# Reshaping a minibinder against YhfE

Our target was YhfE, a putative bacterial aminopeptidase. The site combined a short, acidic helix bearing exposed leucines with neighboring strands and loops.

Target sequence: MNLPELDLNGMISFLTELLETPSPTGFTEQAIQLCEEQLAQLPGIVLERTRKGALVATLPGETEGPWRALTAHVDTLGAMVKDIKYNGRLKLTKLGGFAWNTVEGEGVSVFNRFGDILRGSLLITQASAHIHGQDVSKSERSDDNMEVRLDARTKSDLDTLDLGIEVGDFVAFDPRVEKTEGFIRSRHLDDKACVACVIYAAKAIAAAGKKPKVNTVLHISNYEEVGHGAAAGIPPQVSELVAVDMAAVGDGQTSDEFHATLCVKDSGGPYHHGLSQRLRALAEEYRIPYKVDIYPFYGSDGGAFWRAGGDVAVALIGPGVDASHNYERTHTEALIATADWCLAYLLN

Starting binder, 91 residues: SRPYLKMLMILQHFHKFLEREYGGGMSPGQRAAADEFLRLIDEFSRNPPSKATLRKYRPRFREVFRRLARNFPELRDRVDDLEDFYERAAR

Modelled complex:
């Protein structure tokens, strides 16, 4: 039995647009709107928003039975303005878990209460090697020595306030999307790559004139990067939840940029064995290129759902992504494999 | 209006700065000036958020800014900047 054909060019085009749309954790409305627009014309779809700001898309199934859900998160690592310094520069606080050195030197966008976007760069406070010598390389990066220098004539805190910037404003890091030879380099592949896979799997089913096996929820979450995205908002009819989230590439890992991966265990413990075995069987049946892996420092919306008291079988799949929570990279082969795995699961 | 809201943010920030930097050791004159500033900000904030409000309160804020500059002479340049922001907002 053949899977519906993916619109690969459409999927990569949508992923690119989604990557270029800032969505630091808690500030996801524009990215959610893009997802909503992709799903709005699917036959019989019901679109809802949770109070937390997640998108819940319900696709009618071919048969009656307990429902299924796929969840992927659209929120990204980012920052928030913690203080406006006397010299007009911004002290930040992190949104999500990452090391400051991984974003040092990036272009950033600051979003004020008036809907303005203010540009700047993320610097260590003693940034010039010509002034500070080896202190530039030797200083440990922390919230105390990282700052934003705005692209504005801000000599004082009053100047910066006059731009409408205040404590609590969101800060997004530039994604720097690059595509060559089937590779994609970008920040925020975690988890926008998976959002694209999930959405384009649903679009492929609809384009083929098919329905998922049972009523199916696509849950596009906010707040995953701070640990609670899918803790709420999964409908009670759902009996199986598959989180779709990046598969970490690294030394000692089986995951790679050319495969989808089943994660059987992460920091929160093992995923549901029976559902994991069914996903393996589907990958074998449909000849989906896949790996099986274990991640030592990893959590997902699947884990968040269980910690919140969800009594549902949970599994985790996703494309191999190198340099997670850094400047990431993957290959379109991993994205195709992941989207095909979502298709195989939804149709069977 | 945007000019009103930005100016309110600036005024509130400047008062918080005064309390943070000087609050533990203000002279009676400094305390009176800072307290008058806060009361005027509070009164201002209860008016419609418009340029008309900015213009209405301009003479009273000018007087308070002069009092702040007298009582916090190290801050004269910052108070002059504060007044300049107010004058631009009220135009």
């Amino acid at each position: 039995m053949n899977l519906p054909e993916l619109d690969l060019n459409g999927m990569i085009s949508f992923l690119t647009e989604l990557l270029e749309t800032p969505s630091p954790t808690g500030f996801t409305e524009q990215a959610i709107q893009l997802c909503e627009e992709q799903l709005a014309q699917l036959p019989g779809i019901v679109l809802e928003r949770t109070r937390k700001g997640a998108l819940v898309a319900t696709l009618p199934g071919e048969t009656e039975g307990p429902w299924r859900a796929l969840t992927a998160h659209v929120d990204t690592l980012g920052a928030m303005v913690k203080d406006i310094k006397y010299n007009g520069r911004l002290k930040l606080t992190k949104l999500g878990g990452f090391a400051w050195n991984t974003v040092e030197g990036e272009g950033v966008s600051v979003f004020n209460r008036f809907g303005d976007i203010l540009r700047g760069s993320l610097l260590i406070t003693q940034a010039s090697a010509h002034i500070h010598g080896q202190d530039v390389s030797k200083s440990e990066r922390s919230d105390d020595n990282m700052e934003v220098r705005l692209d504005a004539r801000t000599k004082s805190d009053l100047d910066t306030l006059d731009l409408g910037i205040e404590v609590g404003d969101f800060v997004a890091f530039d994604p720097r999307v690059e595509k060559t030879e089937g590779f994609i380099r970008s920040r925020h592949l975690d988890d926008k790559a998976c959002v694209a896979c999930v959405i384009y799997a649903a679009k492929a089913i609809a384009a083929a004139g098919k329905k998922p096996k049972v009523n199916t929820v696509l849950h596009i979450s906010n707040y995953e990067e701070v640990g609670h995205g899918a803790a709420a908002g999964i409908p009670p009819q759902v009996s199986e939840l598959v989180a779709v989230d990046m598969a970490a590439v690294g030394d000692g890992q089986t995951s790679d940029e050319f495969h989808a991966t089943l994660c059987v265990k992460d920091s929160g413990g093992p995923y549901h064995h029976g559902l994991s075995q069914r996903l393996r069987a589907l990958a074998e049946e449909y000849r989906i290129p896949y790996k099986v892996d274990i991640y030592p420092f990893y959590g997902s919306d699947g884990g968040a759902f269980w910690r919140a008291g969800g009594d549902v079988a949970v599994a985790l799949i996703g494309p191999g992504v190198d340099a997670s929570h850094n400047y990431e990279r993957t290959h379109t082969e991993a994205l195709i494999a992941t989207a095909d795995w979502c298709l195989a699961y939804l149709l069977n | 209006s945007r000019p009103y809201l930005k100016m309110l943010m600036i005024l509130q920030h400047f008062h918080k700065f005064l309390e943070r930097e000087y609050g533990g050791g203000m002279s009676p004159g400094q305390r009176a000036a800072a307290d008058e500033f806060l009361r005027l900000i509070d009164e201002f904030s209860r008016n419609p958020p418009s340029k008309a409000t900015l213009r209405k309160y301009r003479p009273r804020f000018r007087e308070v800014f002069r009092r702040l500059a007298r009582n916090f002479p190290e801050l004269r340049d910052r108070v002059d900047d504060l007044e300049d922001f107010y004058e631009r907002a009220a135009r």

All structures and outcomes here are computational predictions, untested by experiment.

The binder met the target through helices 1 and 4. Helix 1 ran from target F114, across L161 and L158, to Y86, while helix 4 faced target D157, L158, D159 and D162. Each trial changed the parent, meaning the best design so far, and was compared with it.

## Trial 1: K to E at position 6, L to K at position 82

Predicted binding was greatly reduced, and the binder found no reliable placement. In helix 1, K6 had rested against target F114 and D162, hydrogen-bonding to the latter's backbone. Glutamate may have been repelled by D162, although the new charge near target L158, from helix 4, could also have hurt.

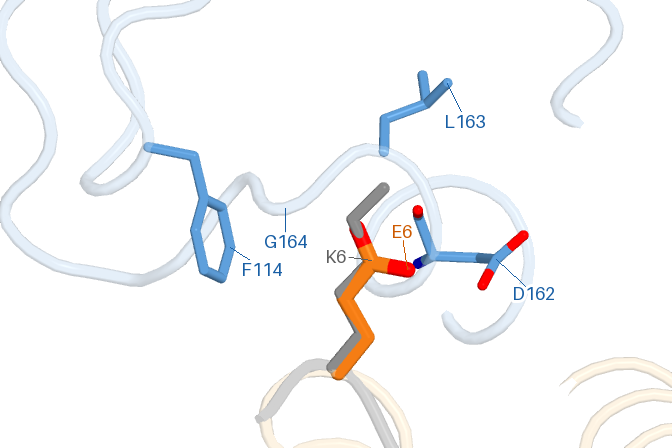
K to E at position 6, overlaid on the parent's pose near target F114 and D162, with the old side chain gray, the new orange and target residues blue. Here and below, any dashes link polar atoms that lie close in one sampled model; the discussion ignores those that don't recur across predictions.

## Trial 2: I to D at position 10, F to Y at position 14

This pair ranked far lower, again without a dependable pose. These helix 1 residues had covered the target's leucines, I10 at L161 and F14 at L158. Aspartate was the likelier problem, putting negative charge against a leucine and beside target D162.

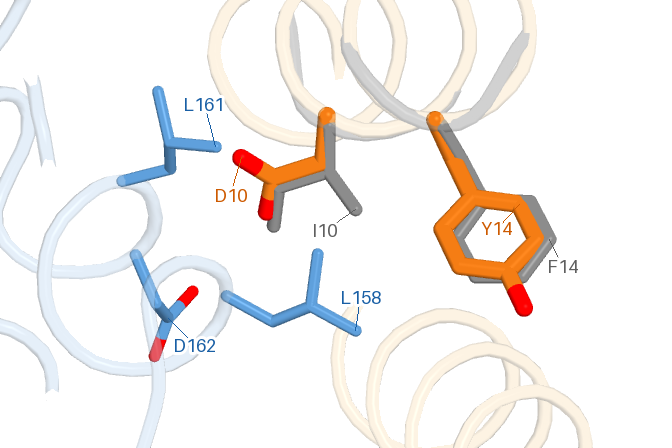
I to D at position 10 and F to Y at position 14, overlaid on the parent's pose near target L158, L161 and D162.

## Trial 3: R to P at position 2, R to K at position 78

The predicted effect was negative. Proline still touched target F114 but lost arginine's hydrogen bond to that backbone and its salt bridge to target D116. Lysine in helix 4 kept the bridge to target D157 and reached L158, so position 2 seemed the costlier change.

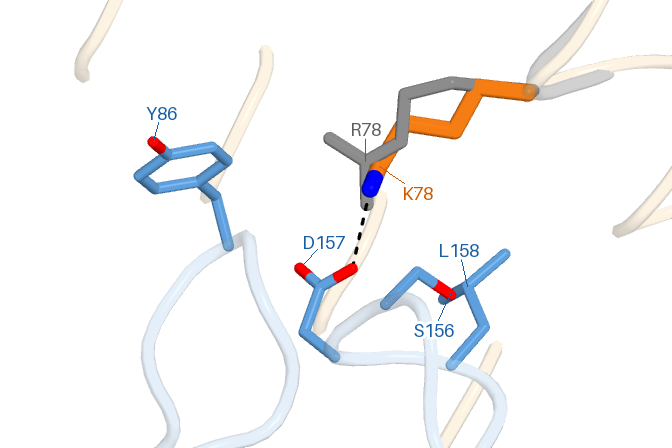
R to K at position 78, with target D157 and L158.

## Trial 4: K to R at position 6, F to M at position 85

The variant ranked lower. Arginine kept the charge and the contact with target F114, yet let go of D162. In helix 4, F85 had spanned target L158, D159 and D162, whereas methionine reached only L158. Either loss could have mattered.

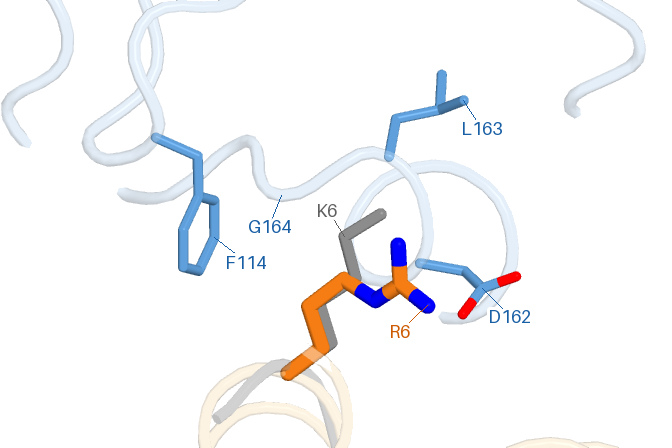
K to R at position 6, with target F114 and D162.

## Trial 5: I to F at position 10, E to N at position 21

These changes were computed to be unfavorable. Phenylalanine added target L158 to isoleucine's contacts with L161 and D162, and binder K6 gained a salt bridge to D162. Position 21, farther along helix 1, made no lasting contact either way. The contacts did not explain the decline.

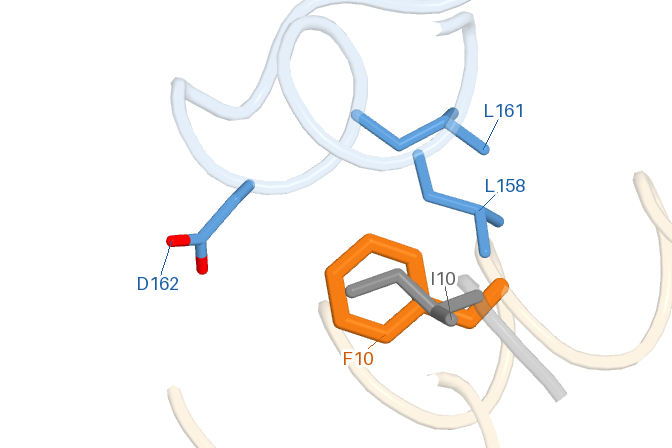
I to F at position 10, with target L158, L161 and D162.

## Trial 6: R to I at position 2, K to R at position 6

The predicted effect was strongly negative, with no credible pose. Isoleucine could not replace arginine's polar bonds to target F114 and D116, and R6 had already failed to hold target D162. Together they probably unfastened the start of helix 1.

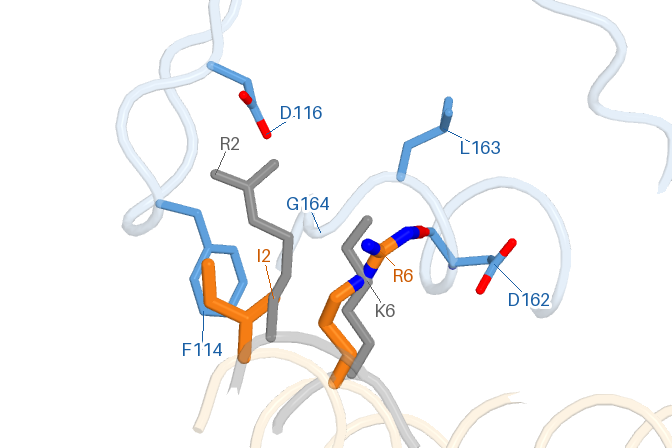
R to I at position 2 and K to R at position 6, with target F114, D116 and D162.

## Trial 7: K to Y at position 6, R to D at position 20

The design ranked far lower. Tyrosine spread over target F114, D162, L163 and G164 but lost the backbone hydrogen bond. Position 20 in helix 1 had no stable partner before or after. Both changes removed positive charge, which plausibly suited this acidic site poorly.

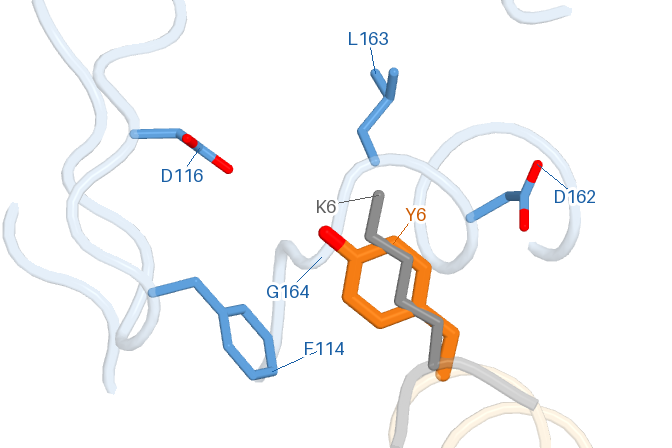
K to Y at position 6, with target F114, D162, L163 and G164.

## Trial 8: K to A at position 6, E to Q at position 21

Predicted binding was reduced. Alanine only grazed target F114 and no longer reached D162, and binder R2 lost its hydrogen bond to F114. Position 21 stayed unengaged, suggesting that the missing lysine was responsible.

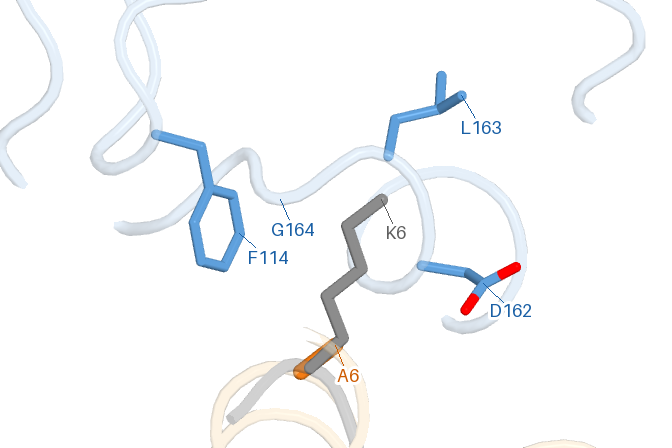
K to A at position 6, with target F114 and D162.

## Trial 9: M to H at position 9, R to T at position 78

This combination was computed to be very unfavorable, leaving the pose uncertain. M9 in helix 1 had lain against target F114, G164 and E166, where a rigid, polar ring might fit badly. Threonine also gave up the charge that had paired with target D157.

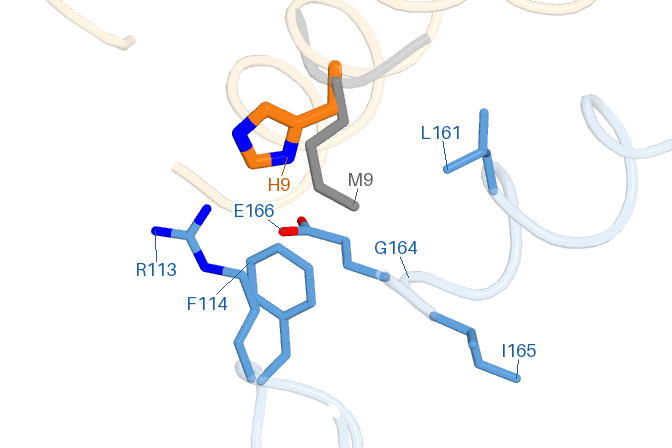
M to H at position 9, with target F114, G164 and E166.

## Trial 10: R to I at position 78, F to L at position 85

Predicted binding was sharply reduced. Isoleucine lost the salt bridge to target D157 and merely brushed L158. Leucine kept target L158 and D162 but missed D159. Helix 4 apparently needed more than hydrophobic contact here.

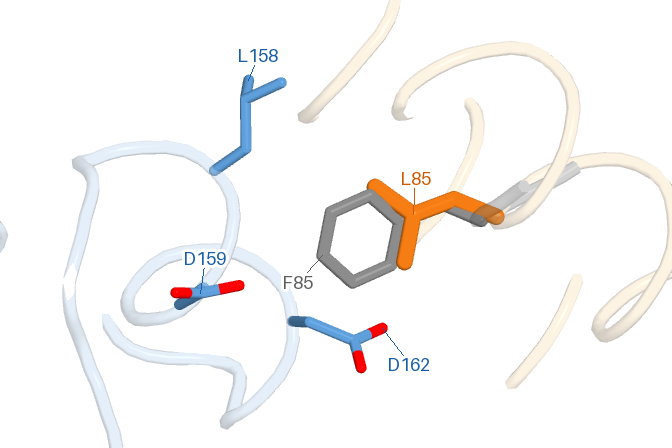
F to L at position 85, with target L158, D159 and D162.

## Trial 11: F to T at position 14, F to H at position 85

The predicted effect was positive, and this became the parent. Histidine preserved the ring's contacts and added a hydrogen bond to target D159, a plausible source of the gain, since threonine largely withdrew from target L158. Binder L82 settled against L158, and binder D81 hydrogen-bonded to target S156, though near the like charge of D159.

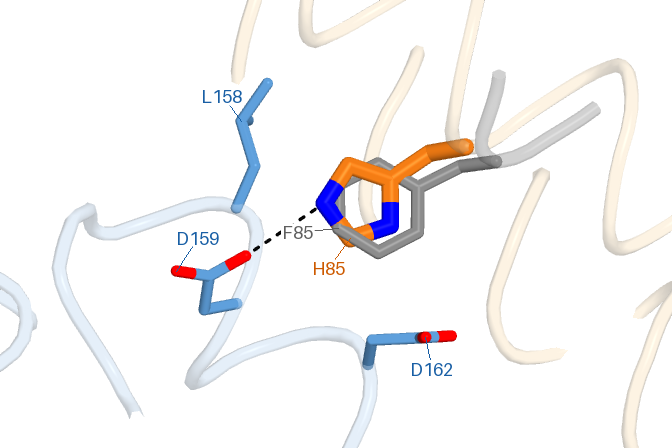
F to H at position 85, with target L158, D159 and D162.

## Trial 12: R to S at position 2, R to P at position 78

The variant ranked far below the new parent. Serine scarcely reached target F114, proline only skimmed target Y86 and L158, and the salt bridges to D116 and D157 vanished. Binder K6 and F17 also lost packing. Proline may additionally have distorted helix 4.

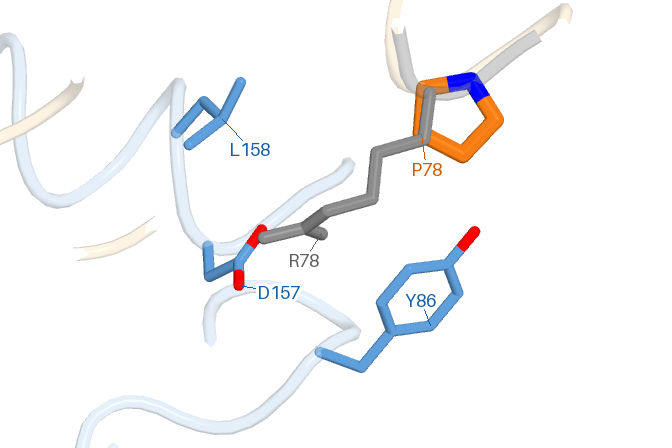
R to P at position 78, with target Y86, D157 and L158.

## Trial 13: A to G at position 32, H to F at position 85

The pair was computed to be unfavorable. Phenylalanine lost target D159, and binder D81 released target S156, although binder R20 gained a salt bridge to target D83. This supported histidine's value, but glycine, away from the interface, might also have weakened helix 2.

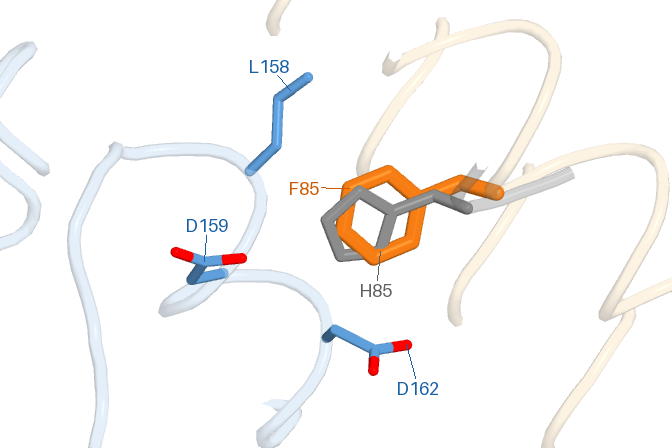
H to F at position 85, with target L158, D159 and D162.

## Trial 14: F to K at position 17, R to Q at position 58

Predicted binding was improved, and both changes were carried forward. F17 in helix 1 had simply leaned on target Y86. Lysine's long chain kept that contact, while its amine formed a salt bridge with target D83 and a hydrogen bond to the I84 backbone. Position 58 in helix 3 stayed off the interface, making lysine the likelier contributor.

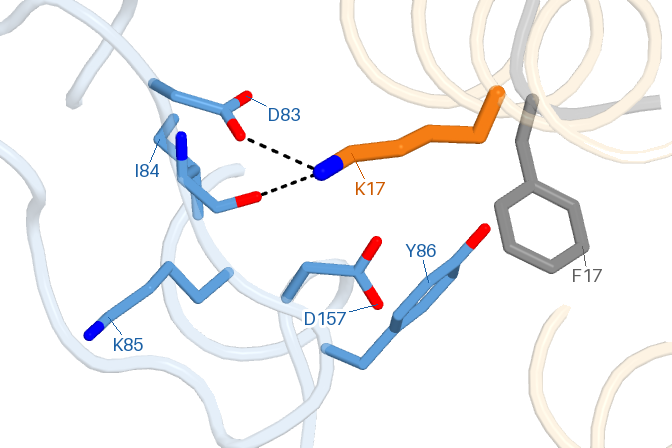
F to K at position 17, with target D83, I84 and Y86.

## Trial 15: L to A at position 40, D to A at position 80

Predicted binding was essentially unchanged, so the parent stayed. Neither position, in helices 2 and 4 respectively, engaged the target consistently before or after.

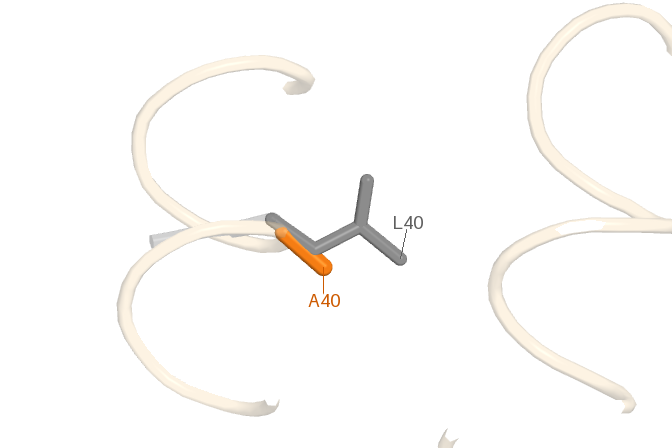
L to A at position 40, with no target residue close enough to draw.

## Trial 16: T to F at position 14, P to A at position 28

This design ranked higher, and both changes were kept. Phenylalanine restored hydrophobic packing on target L158, which threonine had hardly reached. Alanine in helix 2, like the proline before it, had no regular target contact. The result suggested that trial 11 had gained despite its threonine.

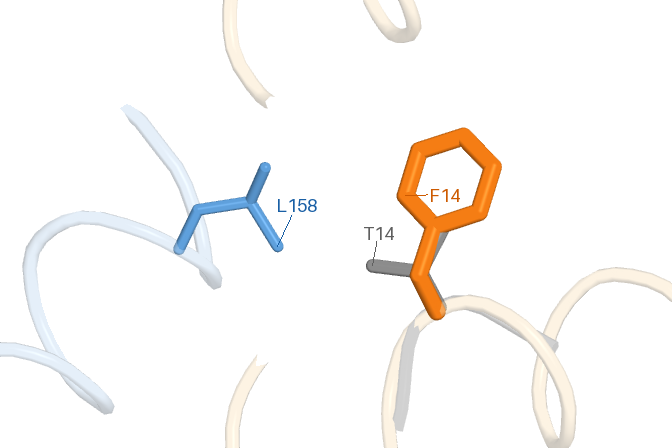
T to F at position 14, with target L158.

## The final design

The design from trial 16 was the best overall, ranking far above the start with a confidently predicted interface. It carried K17, A28, Q58 and H85, with the original F14 restored.

Final sequence: SRPYLKMLMILQHFHKKLEREYGGGMSAGQRAAADEFLRLIDEFSRNPPSKATLRKYQPRFREVFRRLARNFPELRDRVDDLEDHYERAAR

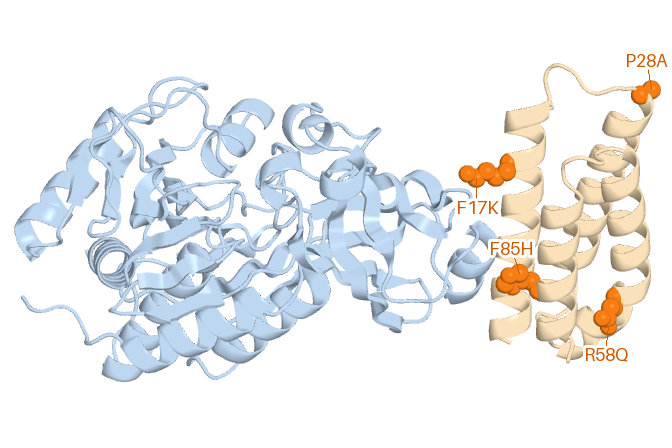
The final complex, with the target pale blue, the binder pale orange and side chains differing from the start as orange spheres.

## What this target wants

The predictions favored a hydrophobic center edged by positive charges and hydrogen bonds. At the center, binder L5 and M9 covered target F114, while I10, F14 and L82 covered L158, with I10 also on L161.

At the edges, they favored arginine at binder position 2 for target F114 and D116, lysine at 6 for the D162 backbone, lysine at 17 for D83 and I84, and a positive side chain at 78 for D157. Histidine at 85 offered both a ring and a hydrogen bond to target D159, while the untested H13 bonded to D157.

The predictions disfavored replacing R2 or K6, removing the charge at 78, placing acids at 6 or 10, and using aliphatic side chains at 85. Extra bulk at 6 or 10 added contacts without a better ranking. Because changes always came in pairs, these preferences for individual positions remain inferences.